Scientist: The target is a DUF424 family protein from Thermoplasmata: MSGTFYFKEHKHPKETLFAICDSEILGETFRDGDIRITVEESFYGGDLIEEVDLRSVIGSFTIINIVGNRAVDLAIEEGIIDPECVIVIGGVKHAQAVTL

The starting binder is a nanobody, numbered sequentially rather than by an antibody scheme: QVKLEESGGGSVQAGGSLRLSCAASGHTSNILEMGWFRQVPGKEREGVARIRTGDGSTWYADSVRDRFTISQDNAKNTVYLQMNSLKLEDTAIYYCTLDKADEFNPGIVIRVWGQGTQVTVSS

The two are predicted to dock like this:
């Protein structure tokens, strides 16, 4: 499962949102105290893609929402996500970015 | 930020009734549910009752089912806990909570706690 991700595009009139997660965590919930995150199938459950495909599409978004240690690390490598903007919930990295 | 203000706590004899209120103020968008926890000193907090703001569905701990009723006034972002037939074991600090979803990532939910209000039941 290394190198596979779920990728879902959410198109809106003035923005394009990419929802991305590591394939192995879809549907799971991670919690730290009063904060929890659920990797919702309705939001993240799109196409199952390989790492090379993800690198080719990651850059045509208005908003990107990423959950997963592998996906967040990849987005940092691509320069999309500032490492200082990453949060960790229950051992899992989450990050968002907006382009205007 | 969102803030919770609890009221209605106090002392009552066993068999009596109290009504707790909790009002949410500030940034109150995306509230998913509100409810009550309680804590007896030296023990962990336990859930008492919750209500989903969208459809009004409720949940109750077995220990309070049929004695406590949670209700809401969504226009005021307020929930109420009607506590009837109170028992000595209902003595606790009661905390209001709300669960609020993130604006961009609906999977992220944050629970906010009130300051707590003391309920004391005496024989």
């Amino acid at each position: 499962m290394s190198g596979t991700f779920y990728f879902k595009e959410h198109k809106h009139p003035k923005e394009t949102l990419f929802a991305i997660c590591d394939s192995e965590i879809l549907g799971e919930t991670f919690r730290d105290g009063d904060i929890r995150i659920t990797v919702e199938e309705s939001f993240y459950g799109g196409d199952l893609i390989e790492e090379v495909d993800l690198r080719s599409v990651i850059g045509s978004f208005t908003i990107i929402n990423i959950v997963g240690n592998r996906a967040v690390d990849l987005a940092i490598e691509e320069g999309i996500i500032d490492p200082e903007c990453v949060i960790v919930i229950g051992g899992v990295k989450h990050a968002q970015a907006v382009t205007l | 930020q969102v803030k919770l203000e609890e009221s209605g706590g106090g002392s009552v004899q066993a068999g009596g009734s109290l009504r707790l209120s909790c009002a949410a103020s500030g940034h109150t968008s995306n509230i998913l549910e509100m409810g009550w926890f309680r804590q007896v000193p030296g023990k962990e907090r336990e859930g008492v009752a919750r209500i989903r703001t969208g459809d009004g569905s409720t949940w109750y701990a077995d220990s309070v089912r049929d004695r406590f009723t949670i209700s809401q006034d969504n226009a005021k972002n307020t929930v109420y806990l009607q506590m009837n037939s109170l028992k000595l074991e209902d003595t606790a600090i009661y905390y209001c909570t709300l669960d609020k979803a993130d604006e961009f990532n609906p999977g992220i939910v944050i629970r906010v706690w009130g300051q707590g209000t003391q309920v004391t039941v005496s024989s």

Where do they meet?

Colleague: The binder's CDR3 runs alongside target residues D34 to T38, pairing backbone to backbone, and also reaches target Y44, I63, N65 and H94. Binder D99 forms a salt bridge with target R36. All the complexes here are modelled, and the binding outcomes are predictions drawn from them, not measurements.

Scientist: Does G107->Q in CDR3 reduce the binder's affinity?

Colleague: No, predicted affinity increases. Glycine makes a backbone hydrogen bond with target T38, whereas glutamine rests against target I37, F43 and H94, probably filling space that glycine leaves empty. Binder I108 also shifts from target I37 to I87. This mutant becomes the running best.

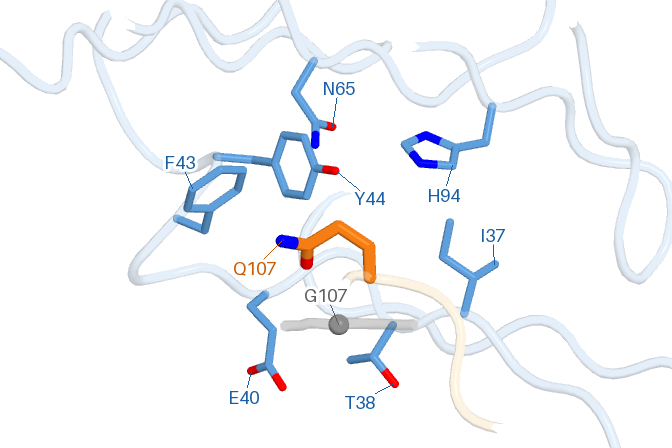
G107->Q, with the old residue gray, the new orange, and target residues including I37, F43 and H94 blue. In every panel, a dashed line is a polar contact in that particular model; the description keeps to bonds found in a majority of the models.

Scientist: What's the effect of D99->F with N105->Y?

Colleague: Negative, and strongly so in the prediction. In the running best, D99 pairs with target R36, while N105 touches target H94 and hydrogen-bonds to Q96. The mutant cannot be placed reliably, so it is only an inference that the bulky rings disrupt these polar contacts.

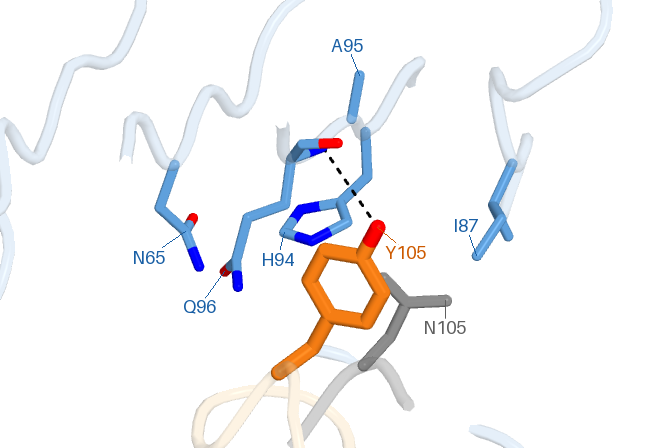
N105->Y, with target N65, H94 and Q96.

Scientist: Do N105->T and I108->T together favour or disfavour binding?

Colleague: They greatly disfavour predicted binding. T105 stays against target H94 but loses the hydrogen bond to Q96. I108 nestles among target I87, I89 and H94, which the smaller, more polar threonine only grazes. Either loss could be responsible.

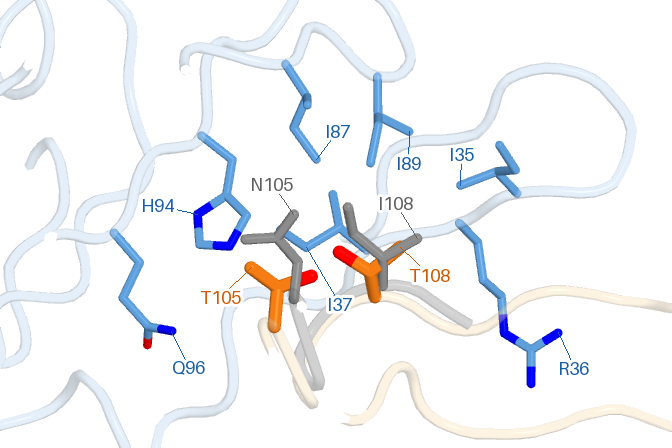
N105->T and I108->T, with target I87, I89, H94 and Q96.

Scientist: Predict the outcome of D99->A plus F104->M on complex formation.

Colleague: It is predicted to be heavily disfavoured. Alanine cannot keep the salt bridge to target R36. F104 bonds to target Q96 through its backbone, which methionine could do in principle, but there is no trustworthy model of the new contacts.

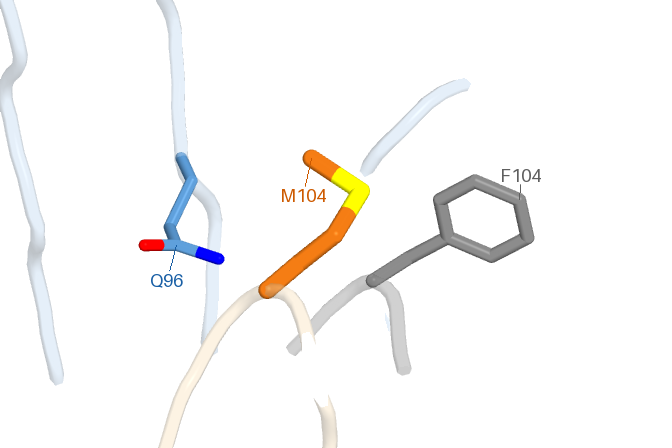
F104->M, with target Q96.

Scientist: Would you expect D99->Y with V109->H to help the binder engage?

Colleague: No, I expect them to hinder it severely. Tyrosine lies against target R36 without the salt bridge. H109 keeps valine's backbone pairing and packing with that arginine and adds a hydrogen bond. Neutral contacts may be a poor substitute for the charge pair.

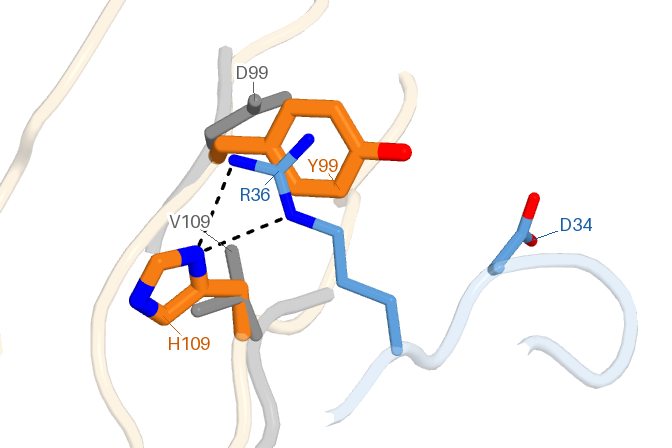
D99->Y and V109->H, with target D34 and R36.

Scientist: Do N105->D and I110->Y reduce affinity?

Colleague: No, computed affinity rises, and both replacements join the running best. D105 trades asparagine's hydrogen bond to target Q96 for bonds to N65 and H94, while packing against H94 and Q96. Y110 leans on target I35, which isoleucine hardly reaches. Better hydrogen bonding, added packing or both could explain the gain.

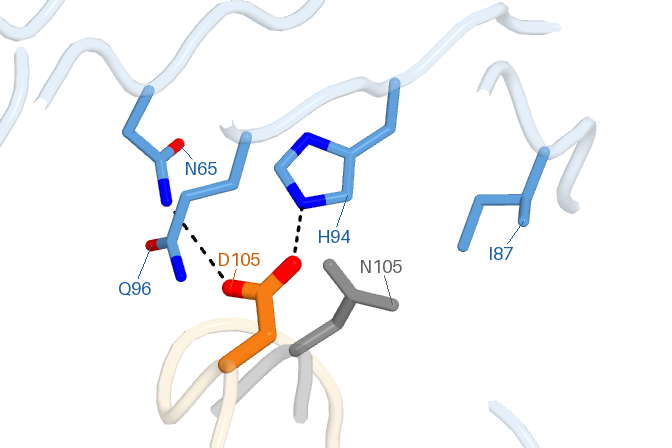
N105->D, with target N65, H94 and Q96.

Scientist: Comment on whether V109->D favours or disfavours binding.

Colleague: It sharply disfavours modelled binding. Aspartate retains the backbone bond and packing with target R36 and even adds a salt bridge, so the contacts don't explain the drop. Perhaps valine's preference for an extended strand matters, or the new charge is costly to pull out of water.

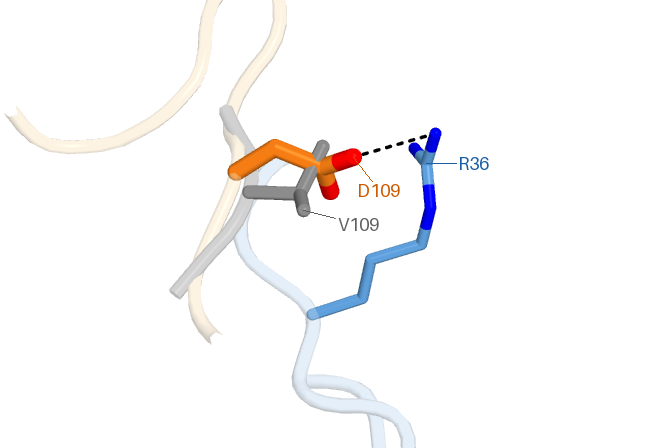
V109->D, with target R36.

Scientist: What do you predict for complex formation with I108->L?

Colleague: It is predicted to be essentially unaffected. Leucine keeps isoleucine's contacts with target I87 and H94 and adds I37, suggesting that this hydrophobic patch accepts either shape. The running best keeps I108.

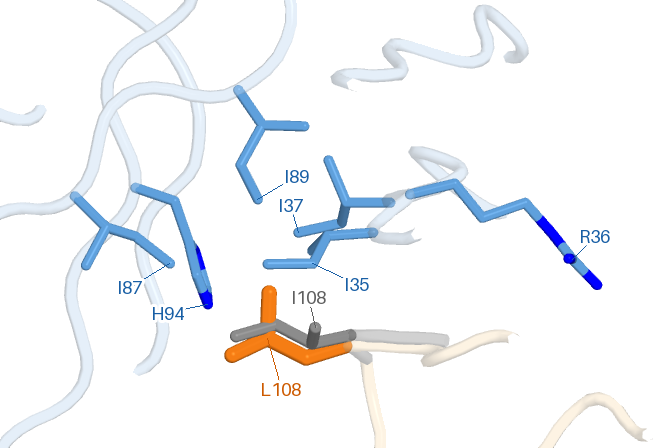
I108->L, with target I37, I87 and H94.

Scientist: Would E33->R in CDR1, together with Y110->T, help engagement?

Colleague: No, they are expected to hinder it badly. Binder E33 has no consistent target contact, whereas arginine brings a positive charge near target R36, where repulsion is plausible. T110 also gives up tyrosine's packing against target I35. This mutant alone cannot separate the two effects.

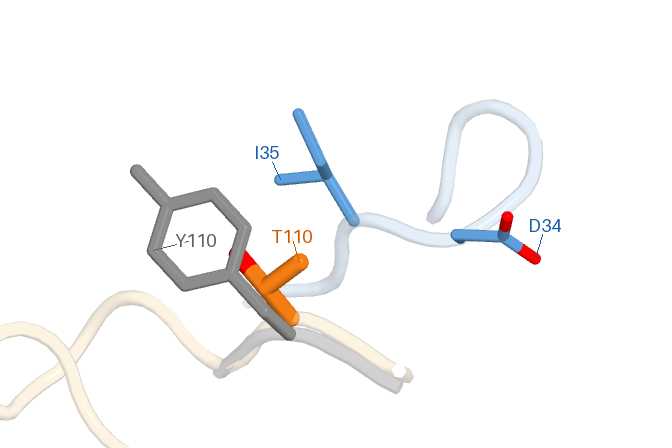
Y110->T, with target D34 and I35.

Scientist: Does Q107->W with I108->V lower affinity?

Colleague: Yes, predicted affinity falls steeply. Tryptophan keeps target F43 but touches E40 instead of I37. The shorter valine meets target I89 instead of I87 and H94, and binder D105 loses its hydrogen bond to target N65. Resizing these neighbours may unsettle the loop's fit.

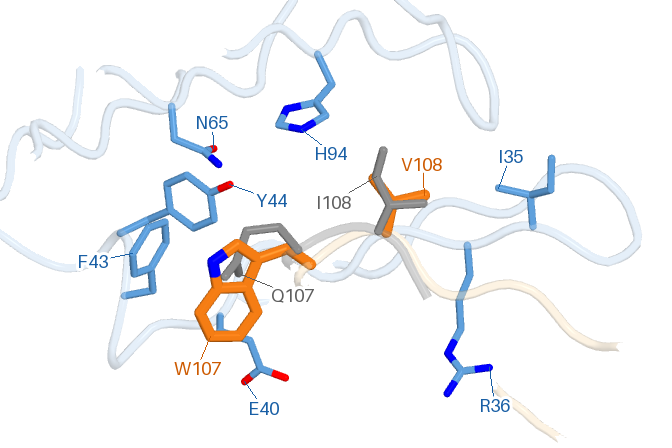
Q107->W and I108->V, with target E40, F43, N65 and H94.

Scientist: What does the reversion Q107->G do to binding?

Colleague: Negative, by prediction. Glutamine's packing against target I37 and F43 disappears, and glycine only brushes the target strand. Binder I108 picks up target I37, apparently without making up the difference, so Q107 stays.

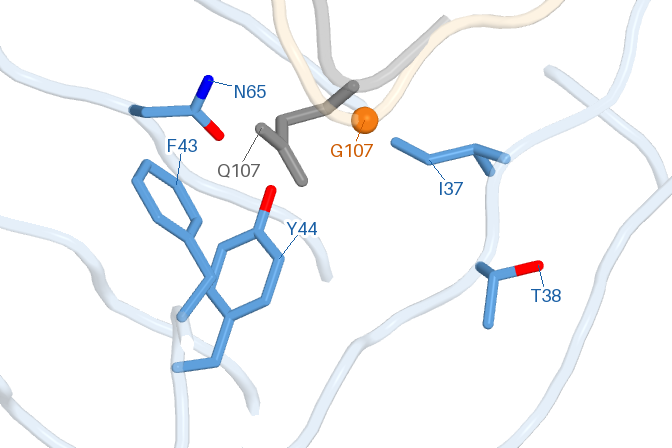
Q107->G, with target I37, T38 and F43.

Scientist: Is binding favoured or disfavoured by D99->H with Y110->F?

Colleague: It is strongly disfavoured in the model. Phenylalanine sits against target I35 as tyrosine does. Histidine touches and hydrogen-bonds to target R36, but the salt bridge is gone. The lost charge seems the likelier cause, although it is not isolated here.

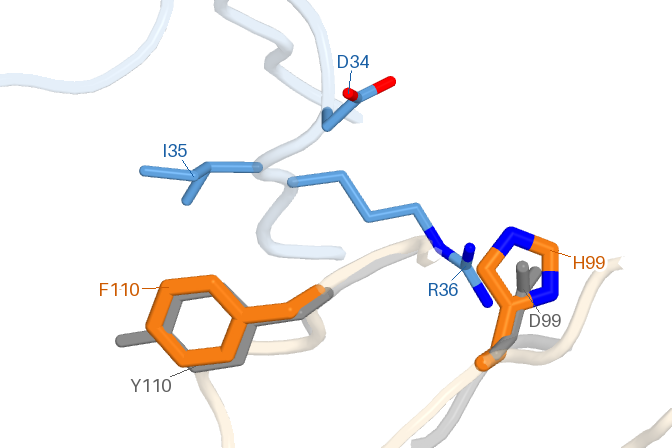
D99->H and Y110->F, with target D34, I35 and R36.

Scientist: Predict how Q107->G combined with Y110->R affects complex formation.

Colleague: It is predicted to stay about the same. G107 exchanges glutamine's packing for a backbone bond with target T38, and R110 maintains contact with target I35. The loop's other contacts rearrange: binder D105 loses its hydrogen bonds, binder D102 bonds to target Q96, and binder F104 moves from Q96 to target I63 and N65. Since Q107->G alone is unfavourable, R110 seems to compensate. The running best is unchanged.

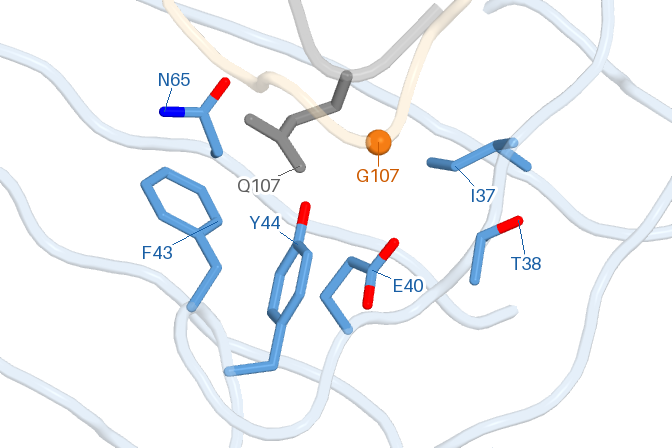
Q107->G, with target I37, T38, F43 and N65.

Scientist: Would you expect D99->M and D105->A to help engagement?

Colleague: No, I expect a large setback. These side chains cannot reproduce the salt bridge to target R36 or the hydrogen bonds to target N65 and H94. That probably removes important anchors, though the mutant's placement is too uncertain to describe.

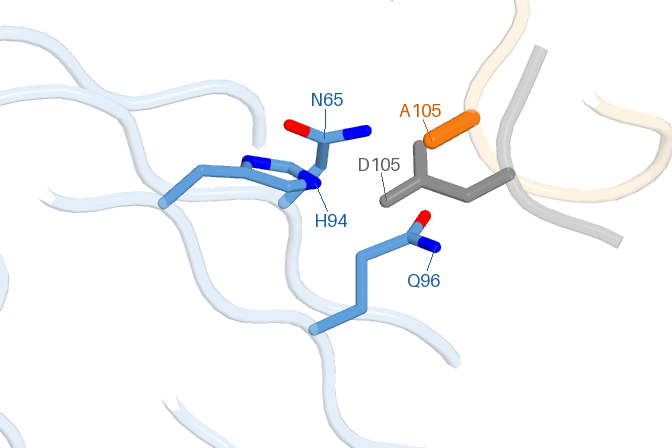
D105->A, with target N65, H94 and Q96.

Scientist: Does Q107->K plus V109->S reduce affinity?

Colleague: Yes, computed affinity drops a great deal. Lysine keeps target F43 and gains a salt bridge with E40, but leaves I37. Serine keeps the backbone pairing with target R36 and swaps valine's packing for a hydrogen bond. The new polar contacts apparently fail to repay the lost packing.

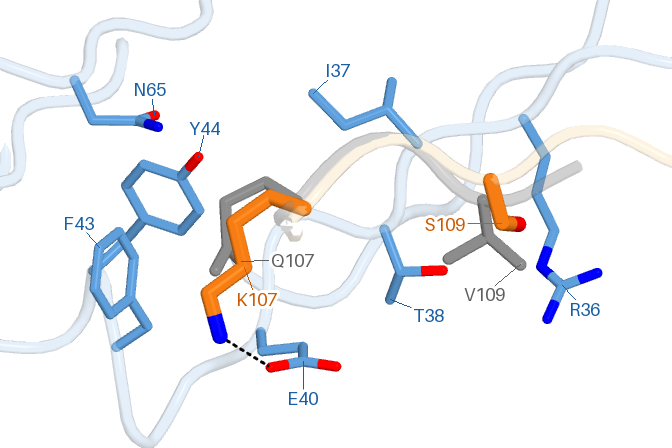
Q107->K and V109->S, with target R36, I37, E40 and F43.

Scientist: What's the effect of Y110->T with R111->K?

Colleague: Positive, in the prediction, and this mutant becomes the running best. Threonine loses tyrosine's packing against target I35. Lysine, like arginine, touches target D34, pairs with its backbone and sits near the like-charged target R36. These contacts don't explain the gain. Because T110 is tolerated here, E33->R looks more suspect in the earlier pairing, though K111 could be masking a cost.

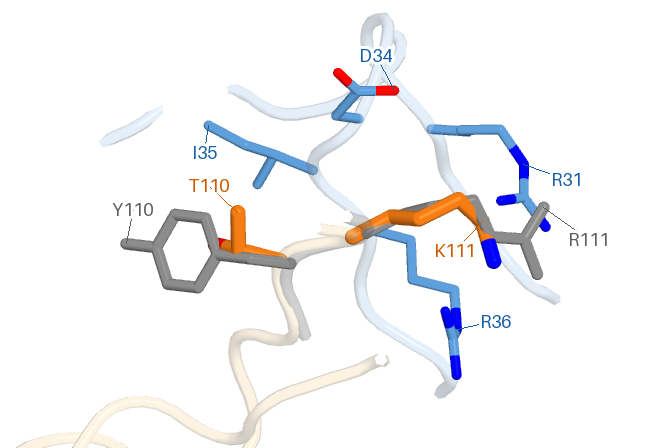
Y110->T and R111->K, with target D34, I35 and R36.

Scientist: Which design is best overall?

Colleague: That last mutant, carrying N105->D, G107->Q, I110->T and R111->K relative to the start. It is predicted to bind far better than the starting nanobody, with a confidently modelled interface. Its sequence is: QVKLEESGGGSVQAGGSLRLSCAASGHTSNILEMGWFRQVPGKEREGVARIRTGDGSTWYADSVRDRFTISQDNAKNTVYLQMNSLKLEDTAIYYCTLDKADEFDPQIVTKVWGQGTQVTVSS

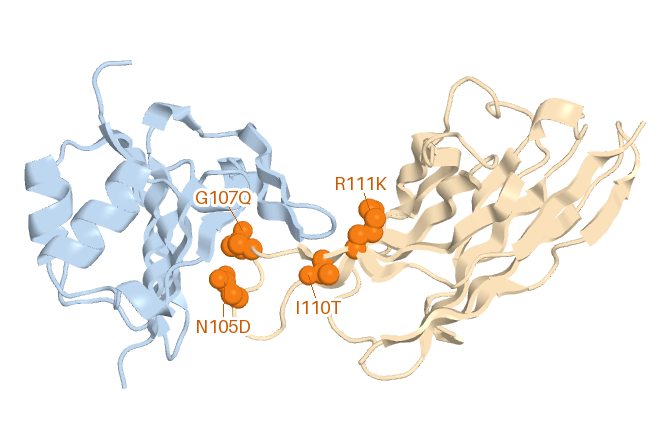
The whole final complex, with the target pale blue, the binder pale orange and side chains that differ from the start as orange spheres.

Scientist: So what does this target want from a binder?

Colleague: The predictions favour a CDR3 whose backbone pairs with target R36 and D34 through binder positions 109 and 111, supported by a hydrogen bond from framework W113 to target D34. They favour aspartate at binder 99, facing target R36. Every mutant lacking it fares far worse, though each carries a second replacement. Aspartate also appears to suit binder 105, beside target N65 and H94.

For packing, they favour glutamine at binder 107 against target I37 and F43, isoleucine or leucine at 108 against target I87 and H94, and valine at 109 against target R36. Binder 110 seems more permissive, with threonine doing well alongside K111.

They argue against aspartate at binder 109 and, less certainly because the replacements come in pairs, against shrinking 108, putting tryptophan or lysine at 107, or bringing more positive charge near target R36. An extra salt bridge or hydrogen bond does not by itself improve predicted binding.